# Binding surfaces on a FAR1-related protein

The target is Protein FAR1-RELATED SEQUENCE from Dipteronia dyeriana.

Target sequence: MNSDTTLKQFVEQYENALRDKVEKENQADFVSCNSHIPCISHYSMEKQFQNAYTIAKFKEFQGEMKARIYCGISLNIKSGSNLEFEVKEDVRLVETCRCVTFMVYLDVATCKVNCSCRLFEFKGVLCQHEMMALIDQEIFRVSKKYIFKL

Starting minibinder: GMFEAFAKGFYELVRAYPNNKKLQVLEEQMDDLVLARDLAENASEDDAFDKERQAYVLSMEFGNDLPIVLKEMLAQMQ

Computed backbone of the complex, before any changes:
Amino acid sequence: MNSDTTLKQFVEQYENALRDKVEKENQADFVSCNSHIPCISHYSMEKQFQNAYTIAKFKEFQGEMKARIYCGISLNIKSGSNLEFEVKEDVRLVETCRCVTFMVYLDVATCKVNCSCRLFEFKGVLCQHEMMALIDQEIFRVSKKYIFKL
Amino acid sequence: GMFEAFAKGFYELVRAYPNNKKLQVLEEQMDDLVLARDLAENASEDDAFDKERQAYVLSMEFGNDLPIVLKEMLAQMQ
Repeated sequence: MNSDTTLKQFVEQYENALRDKVEKENQADFVSCNSHIPCISHYSMEKQFQNAYTIAKFKEFQGEMKARIYCGISLNIKSGSNLEFEVKEDVRLVETCRCVTFMVYLDVATCKVNCSCRLFEFKGVLCQHEMMALIDQEIFRVSKKYIFKL
Repeated sequence: GMFEAFAKGFYELVRAYPNNKKLQVLEEQMDDLVLARDLAENASEDDAFDKERQAYVLSMEFGNDLPIVLKEMLAQMQ
């Protein structure tokens, strides 16, 4: 099998895997929540999520909040109200540590935010990278778009 | 399962283009992702969230970088 054939076969395999991932994202989680987990911070957005998320999602959000300790943020580009941040996260694996970089795009005029880690798109949970960018710009509450009400 | 088959196909691609430096970087990312997924699979209940999150983060790094490299390689094929 030559290199061009291998590349074409892998691209087809990749595209099939990507299609399957999109189909799973369209399956909404069924929500059932009757218990109340306390907040671990003073941030208003944590309270917003406590009131709106399922227990499982709120625990994931709190995990993202805690993980911010291991992240660094820097502003790459400012164009009007649109900001692009580079957020670097340290990931420790057994005896190695890797620095992983995600891009966060924030429009401060609308408070719309998205991250290249796509946690919100895949799991409906605001990620630590988005939280860091929002807090950096002194935005402490998020719109209903980022909060799913039952 | 599906990830193992995908990883196998990716490593075959790397061997087909042994001098591609961008694929070598992706190979390192895949190696770490394979390890992170194994750690998550074998994690205790107390560690499961952290290990699954690490695997998620590494999978998204690889998934963000891979299409860029593939697009470049396809463009160079003529």

All structures and outcomes here come from computer prediction, and none has been measured in the laboratory.

## Helix 3 and its neighbours

Step 1 makes the edit Y56→F in binder helix 3. The tyrosine lies against target L119 and F122 and hydrogen-bonds to the backbone of C117, R118 and L119. Predicted affinity holds about level, so the starting design remains the parent sequence. Phenylalanine gives up the hydrogen bonds but rests against target R118, L119 and F122, suggesting that the ring matters more than the hydroxyl.

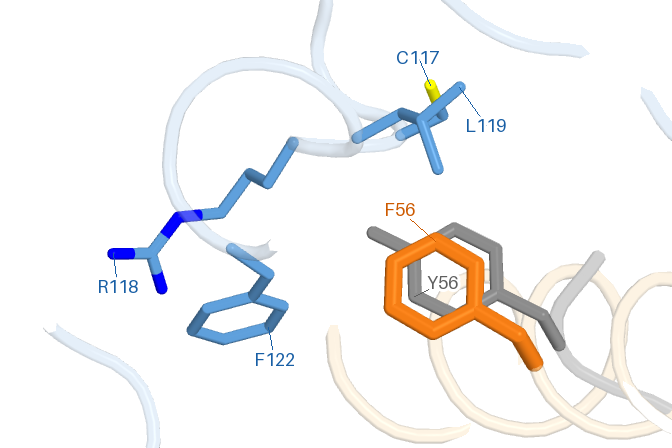
Y56→F near target C117, R118, L119 and F122, with the old side chain gray, the new one orange and target residues blue. In every panel, a dashed line is a polar contact in that particular model; a bond that most other predictions lack is treated as absent in the text.

Step 2 combines A16→L, L58→Y, M60→L and E61→W. On the target, A16 touches S3 and T6, L58 meets V91 and L93, M60 reaches F102, C117, R118 and F122, and E61 contacts V100 and forms a salt bridge with R98. Computed binding goes down, and the edits are dropped. Binder Y58 adds a hydrogen bond to the backbone of target V91, but W61 cannot pair with the charge of target R98, and L60 keeps only target C117. These losses may contribute, though no edit is tested alone.

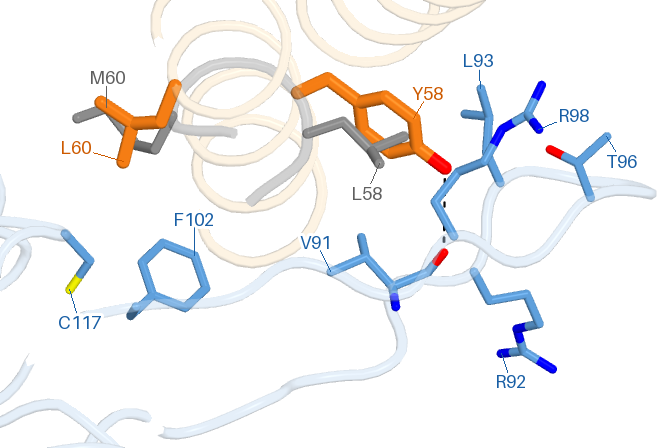
L58→Y and M60→L among target V91, L93, R98, F102 and C117.

Step 3 brings L13→I, A36→N, Q54→L and L66→F. Binder L13 sits against target T6, L7 and F10, and L66 against target F10 and Y14. Binder A36 grazes target L93, while Q54 touches target V91 and hydrogen-bonds to the R92 backbone. The result is a large predicted loss, and the parent sequence stays. The variant cannot be placed reliably on the target, so there are no trustworthy contacts to explain why.

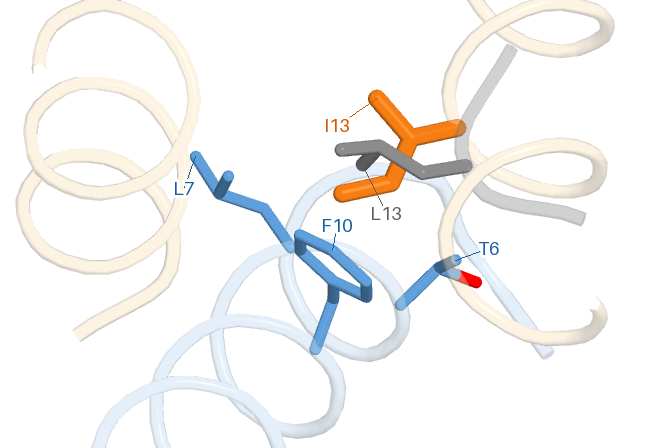
L13→I, overlaid on the parent's pose, beside target T6, L7 and F10.

Step 4 tries F6→M, L13→N, V57→Y and L58→V. In helix 1, F6 meets target F10, Q13 and Y14, and L13 meets target T6, L7 and F10. In helix 3, V57 touches target E89, V100 and F102, and L58 touches target V91 and L93. Predicted affinity falls steeply, and the set is discarded. The binding arrangement is uncertain, perhaps because several hydrophobic contacts change shape or polarity at once.

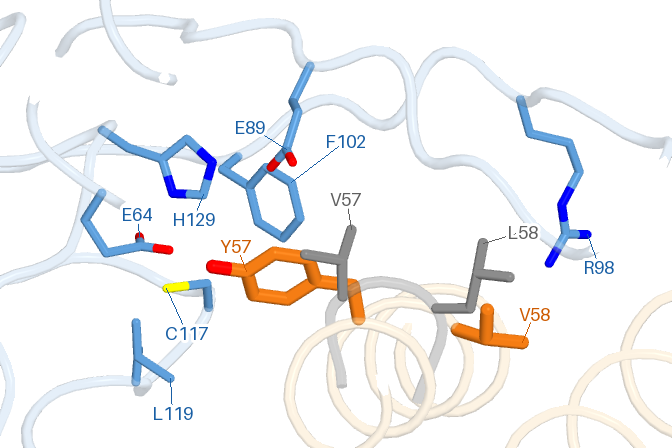
V57→Y and L58→V near target E64, E89, R98, F102 and C117.

## Around target R118 and E64

Step 5 is the single edit M60→Q, replacing the methionine that lies among target F102, C117, R118 and F122. Computed binding goes up, and this variant becomes the parent sequence. Glutamine still touches target F102 and C117 and now hydrogen-bonds to R118. It probably suits this partly polar site because it offers similar reach with an amide at the tip.

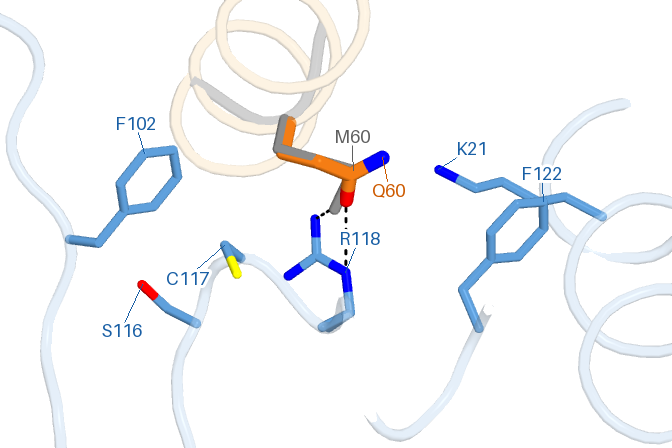
M60→Q with target F102, S116, C117, R118 and F122.

Step 6 joins F49→D, Q54→V, Y56→F and V57→I. Binder F49 rests on target E60 and G63, and Q54 engages target V91 and the R92 backbone. Binder Y56 binds along target C117 to L119 and F122, while V57 meets target E89, V100 and F102. A large predicted loss follows, and nothing is kept. No dependable complex emerges. Y56→F was tolerated alone, so suspicion falls on the others or on the combination; an aspartate near target E60, for example, could be repelled.

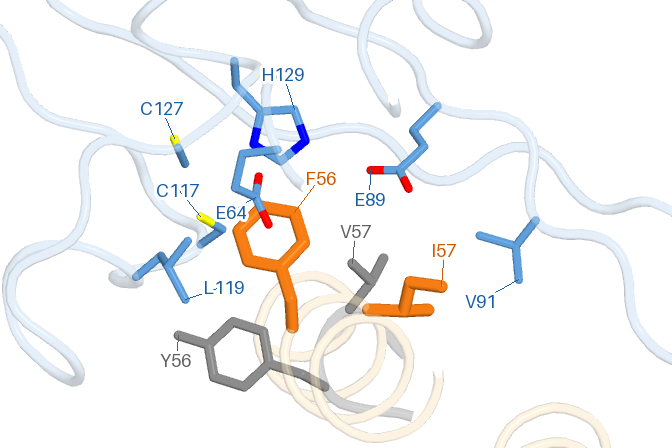
V57→I and Y56→F, superimposed on the parent's pose, near target E89, V91, C117 and L119.

Step 7 tests R53→F alone. This helix 3 arginine lies along target E64 and forms salt bridges with both E64 and E89. Predicted affinity falls sharply, leaving the parent sequence in place. The variant finds no convincing position on the target. A likely cause is that a neutral ring cannot satisfy the acidic side chains that arginine paired with.

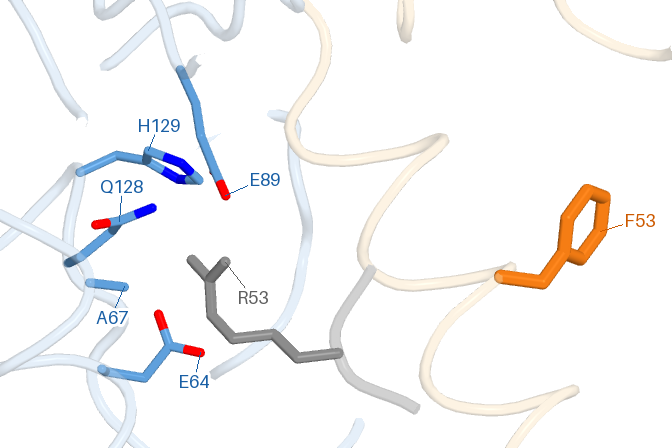
R53→F, overlaid on the parent's pose, near target E64, E89 and H129.

## Contacts from across the binder

Step 8 introduces F6→A, Y17→W, L39→R and L66→R. Binder F6 and L66 both lean on target F10 and Y14, and L39 touches target V94. The binder's loop residue Y17 hydrogen-bonds to target S3 and D4 and contacts L7. Computed binding goes far down, so the edits are set aside. The complex is too uncertain to read, but removing a ring and putting charges on hydrophobic surfaces are plausible costs.

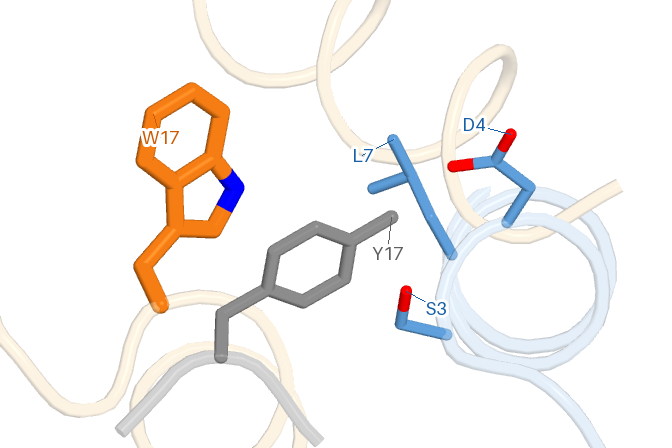
Y17→W, placed in the parent's pose, beside target S3, D4 and L7.

Step 9 makes D32→R, Q54→W, L58→I and N64→Q. Binder D32, in helix 2, touches target L93 and forms a salt bridge with R98. Binder Q54 and L58 lie along the target strand from V91 to L93, and N64 hydrogen-bonds to target R118 and the S116 backbone. The predicted loss is large, and the parent sequence is unchanged. With no reliable placement, the cause stays open, although arginine facing target R98 could turn attraction into repulsion.

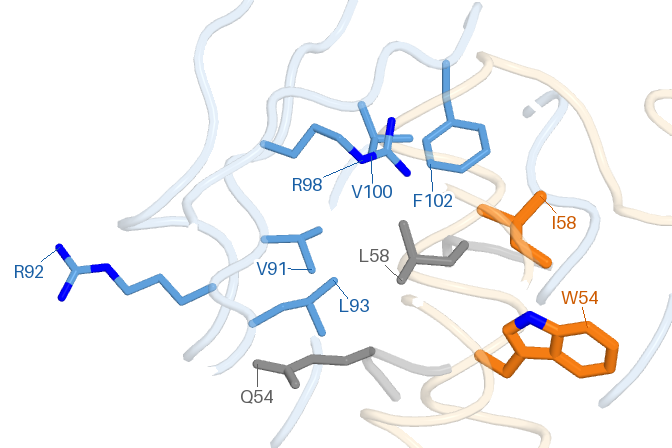
Q54→W and L58→I, superimposed on the parent's pose, near target V91, R92, L93 and R98.

Step 10 is F10→H in binder helix 1, where the old ring touches the target's own F10. Predicted affinity is essentially unchanged, and the edit is not adopted. Histidine keeps the same contact, so a smaller, more polar ring appears adequate here.

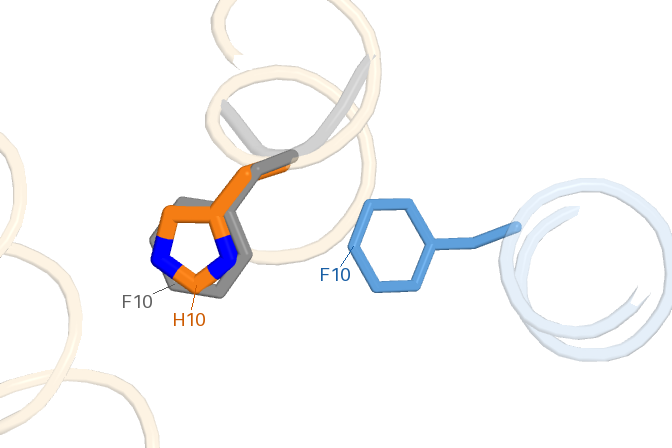
Binder F10→H beside target F10.

## Polar and aromatic positions along helix 3

Step 11 tries R53→Q, again replacing the arginine that bridges target E64 and E89. Computed binding goes down steeply, and the arginine is retained. Glutamine hydrogen-bonds to target E64, but the salt bridges vanish, as does the bond from binder Q60 to target R118. Together with step 7, this suggests that the site needs a positive charge and that polarity alone is insufficient.

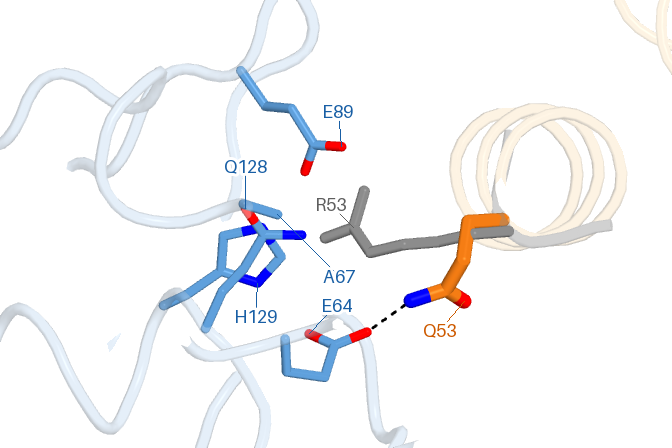
R53→Q near target E64, E89, Q128 and H129.

Step 12 combines E12→H, D32→Q, Y56→W and M73→Y. On the target, E12 brushes T6, D32 touches L93 and pairs with R98, Y56 binds along C117 to L119 and F122, and M73 touches L7. Predicted affinity falls, and the set is dropped. Binder W56 reaches additional target residues, V22 and K123, while Q32 trades the salt bridge for a hydrogen bond. Binder H12 and Y73 make no lasting contact, and L13 loses target T6 and L7. The looser fit on that target helix may outweigh the tryptophan's reach.

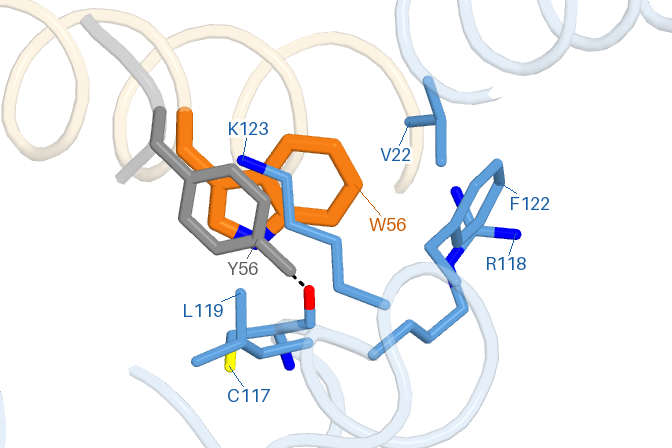
Y56→W among target V22, C117, L119, F122 and K123.

Step 13 makes A5→E, Y56→F, E61→Q and M77→A. Binder A5 has no persistent partner in the current parent sequence, and Y56 still holds target L119, F122 and the nearby backbone. Binder E61 pairs with target R98 and touches V100, while M77 touches target D4 and K8. This gives a predicted gain, and all four edits enter the parent sequence. Binder F56 keeps target L119 and F122, Q61 keeps target V100 without the salt bridge, A77 only skims target D4, and E5 has no regular partner. The contacts do not explain the gain, but they show that this salt bridge can be spared.

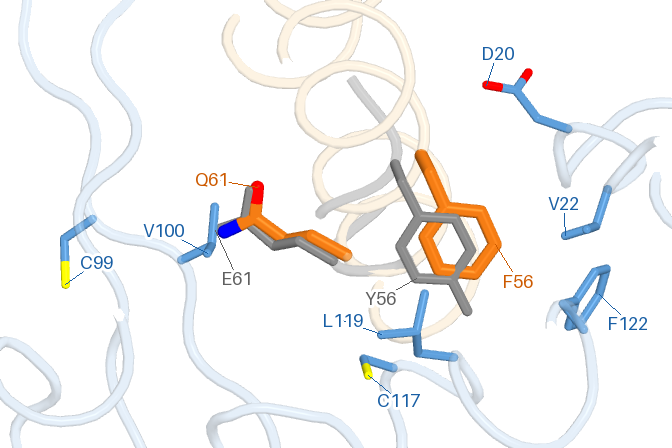
Y56→F and E61→Q near target V100, C117, L119 and F122.

Step 14 brings K51→R, Q54→T, V57→I and L74→A. Binder K51 makes no consistent contact, and Q54 touches target V91 and L93 and bonds to the R92 backbone. Binder V57 meets target V100 and F102, and L74 meets target L7 and V11. Predicted affinity rises, making this the new parent sequence. Binder I57 now sits against target F102 and C117, T54 keeps only target V91, R51 grazes target R92 and V94, and A74 grazes target L7. Isoleucine may fill its site better, but it was also part of the loss in step 6, so any benefit seems to depend on context.

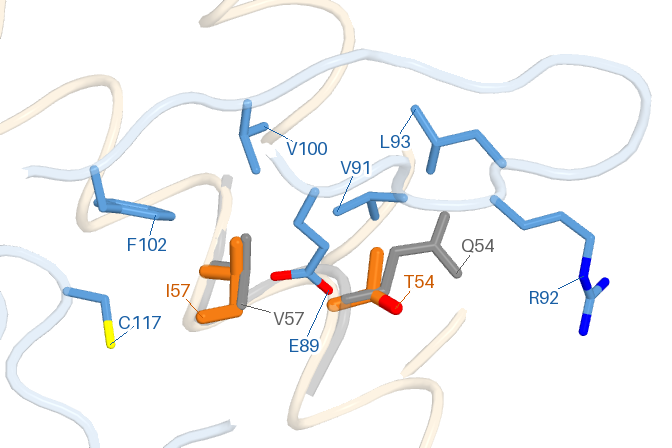
V57→I and Q54→T near target V91, R92, L93, F102 and C117.

## Helix 2 and the target loop at S116

Step 15 tests D38→E at a helix 2 position with no regular target partner. Computed binding hardly moves, and the parent sequence stands. Glutamate also stays clear of the target, which probably explains why the extra length matters so little.

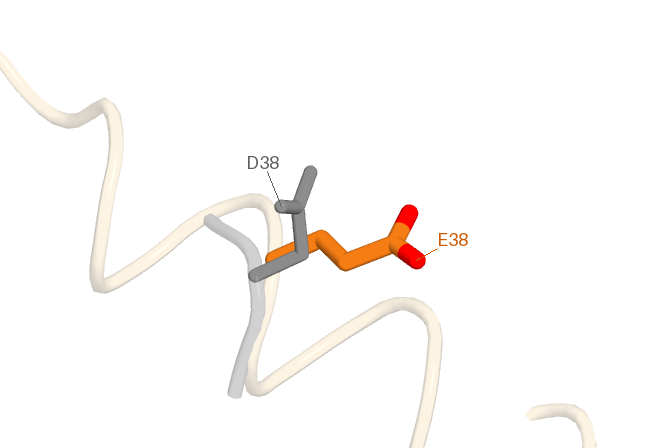
D38→E, with no target residue close enough to draw.

Step 16 combines F10→Y, Q60→D, G63→V and N64→D. Binder F10 touches target F10, and G63 just reaches target Y14. Binder Q60 contacts target F102 and C117, both Q60 and N64 hydrogen-bond to target R118, and N64 also bonds to the S116 backbone. A large predicted loss results, and the edits are dropped. Binder Y10 keeps its contact and V63 engages target Y14 and L18, but D60 only skims the target loop and D64 disengages. Losing the amides' hydrogen bonds is a plausible cause, and it suggests that negative charge near target R118 is no substitute.

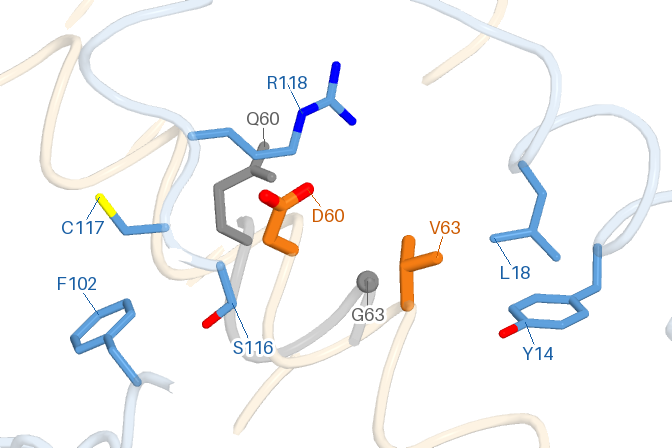
Q60→D and G63→V near target Y14, L18, F102, C117 and R118.

## The interface as a whole

The best design is the parent sequence from step 14. It carries A5→E, K51→R, Q54→T, Y56→F, V57→I, M60→Q, E61→Q, L74→A and M77→A. Its complex is confidently modelled, and its predicted affinity is far above that of the start.

Final minibinder: GMFEEFAKGFYELVRAYPNNKKLQVLEEQMDDLVLARDLAENASEDDAFDRERTAFILSQQFGNDLPIVLKEMAAQAQ

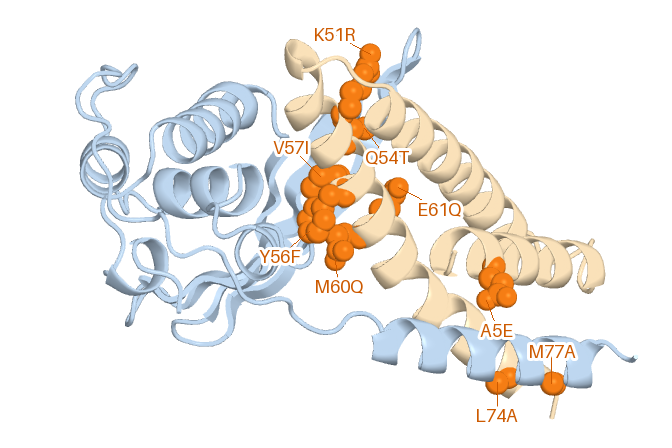
The final complex, with the target pale blue, the binder pale orange and side chains that differ from the start shown as orange spheres.

The predictions favor a binder anchored by helix 3. The clearest evidence, from single edits, supports arginine at binder position 53 against target E64 and E89, and glutamine at 60 beside target R118. Binder position 56 accepts phenylalanine or tyrosine against target L119 and F122, and position 10 accepts phenylalanine or histidine.

Other preferences rest on grouped edits and are less certain. Binder N64 supplies hydrogen bonds to the target loop at S116, and D32 pairs with target R98, while position 61 can be neutral. Modest side chains such as binder T54, I57 and L58 suit the surface around target V91, L93 and F102. Hydrophobic binder F6, L13 and L66 cover target L7, F10 and Y14.

The predictions argue most strongly against removing the charge at binder position 53. They also caution against aspartates at 60 and 64, bulky rings facing the target strands, and charged or polar replacements for the residues covering its hydrophobic helix.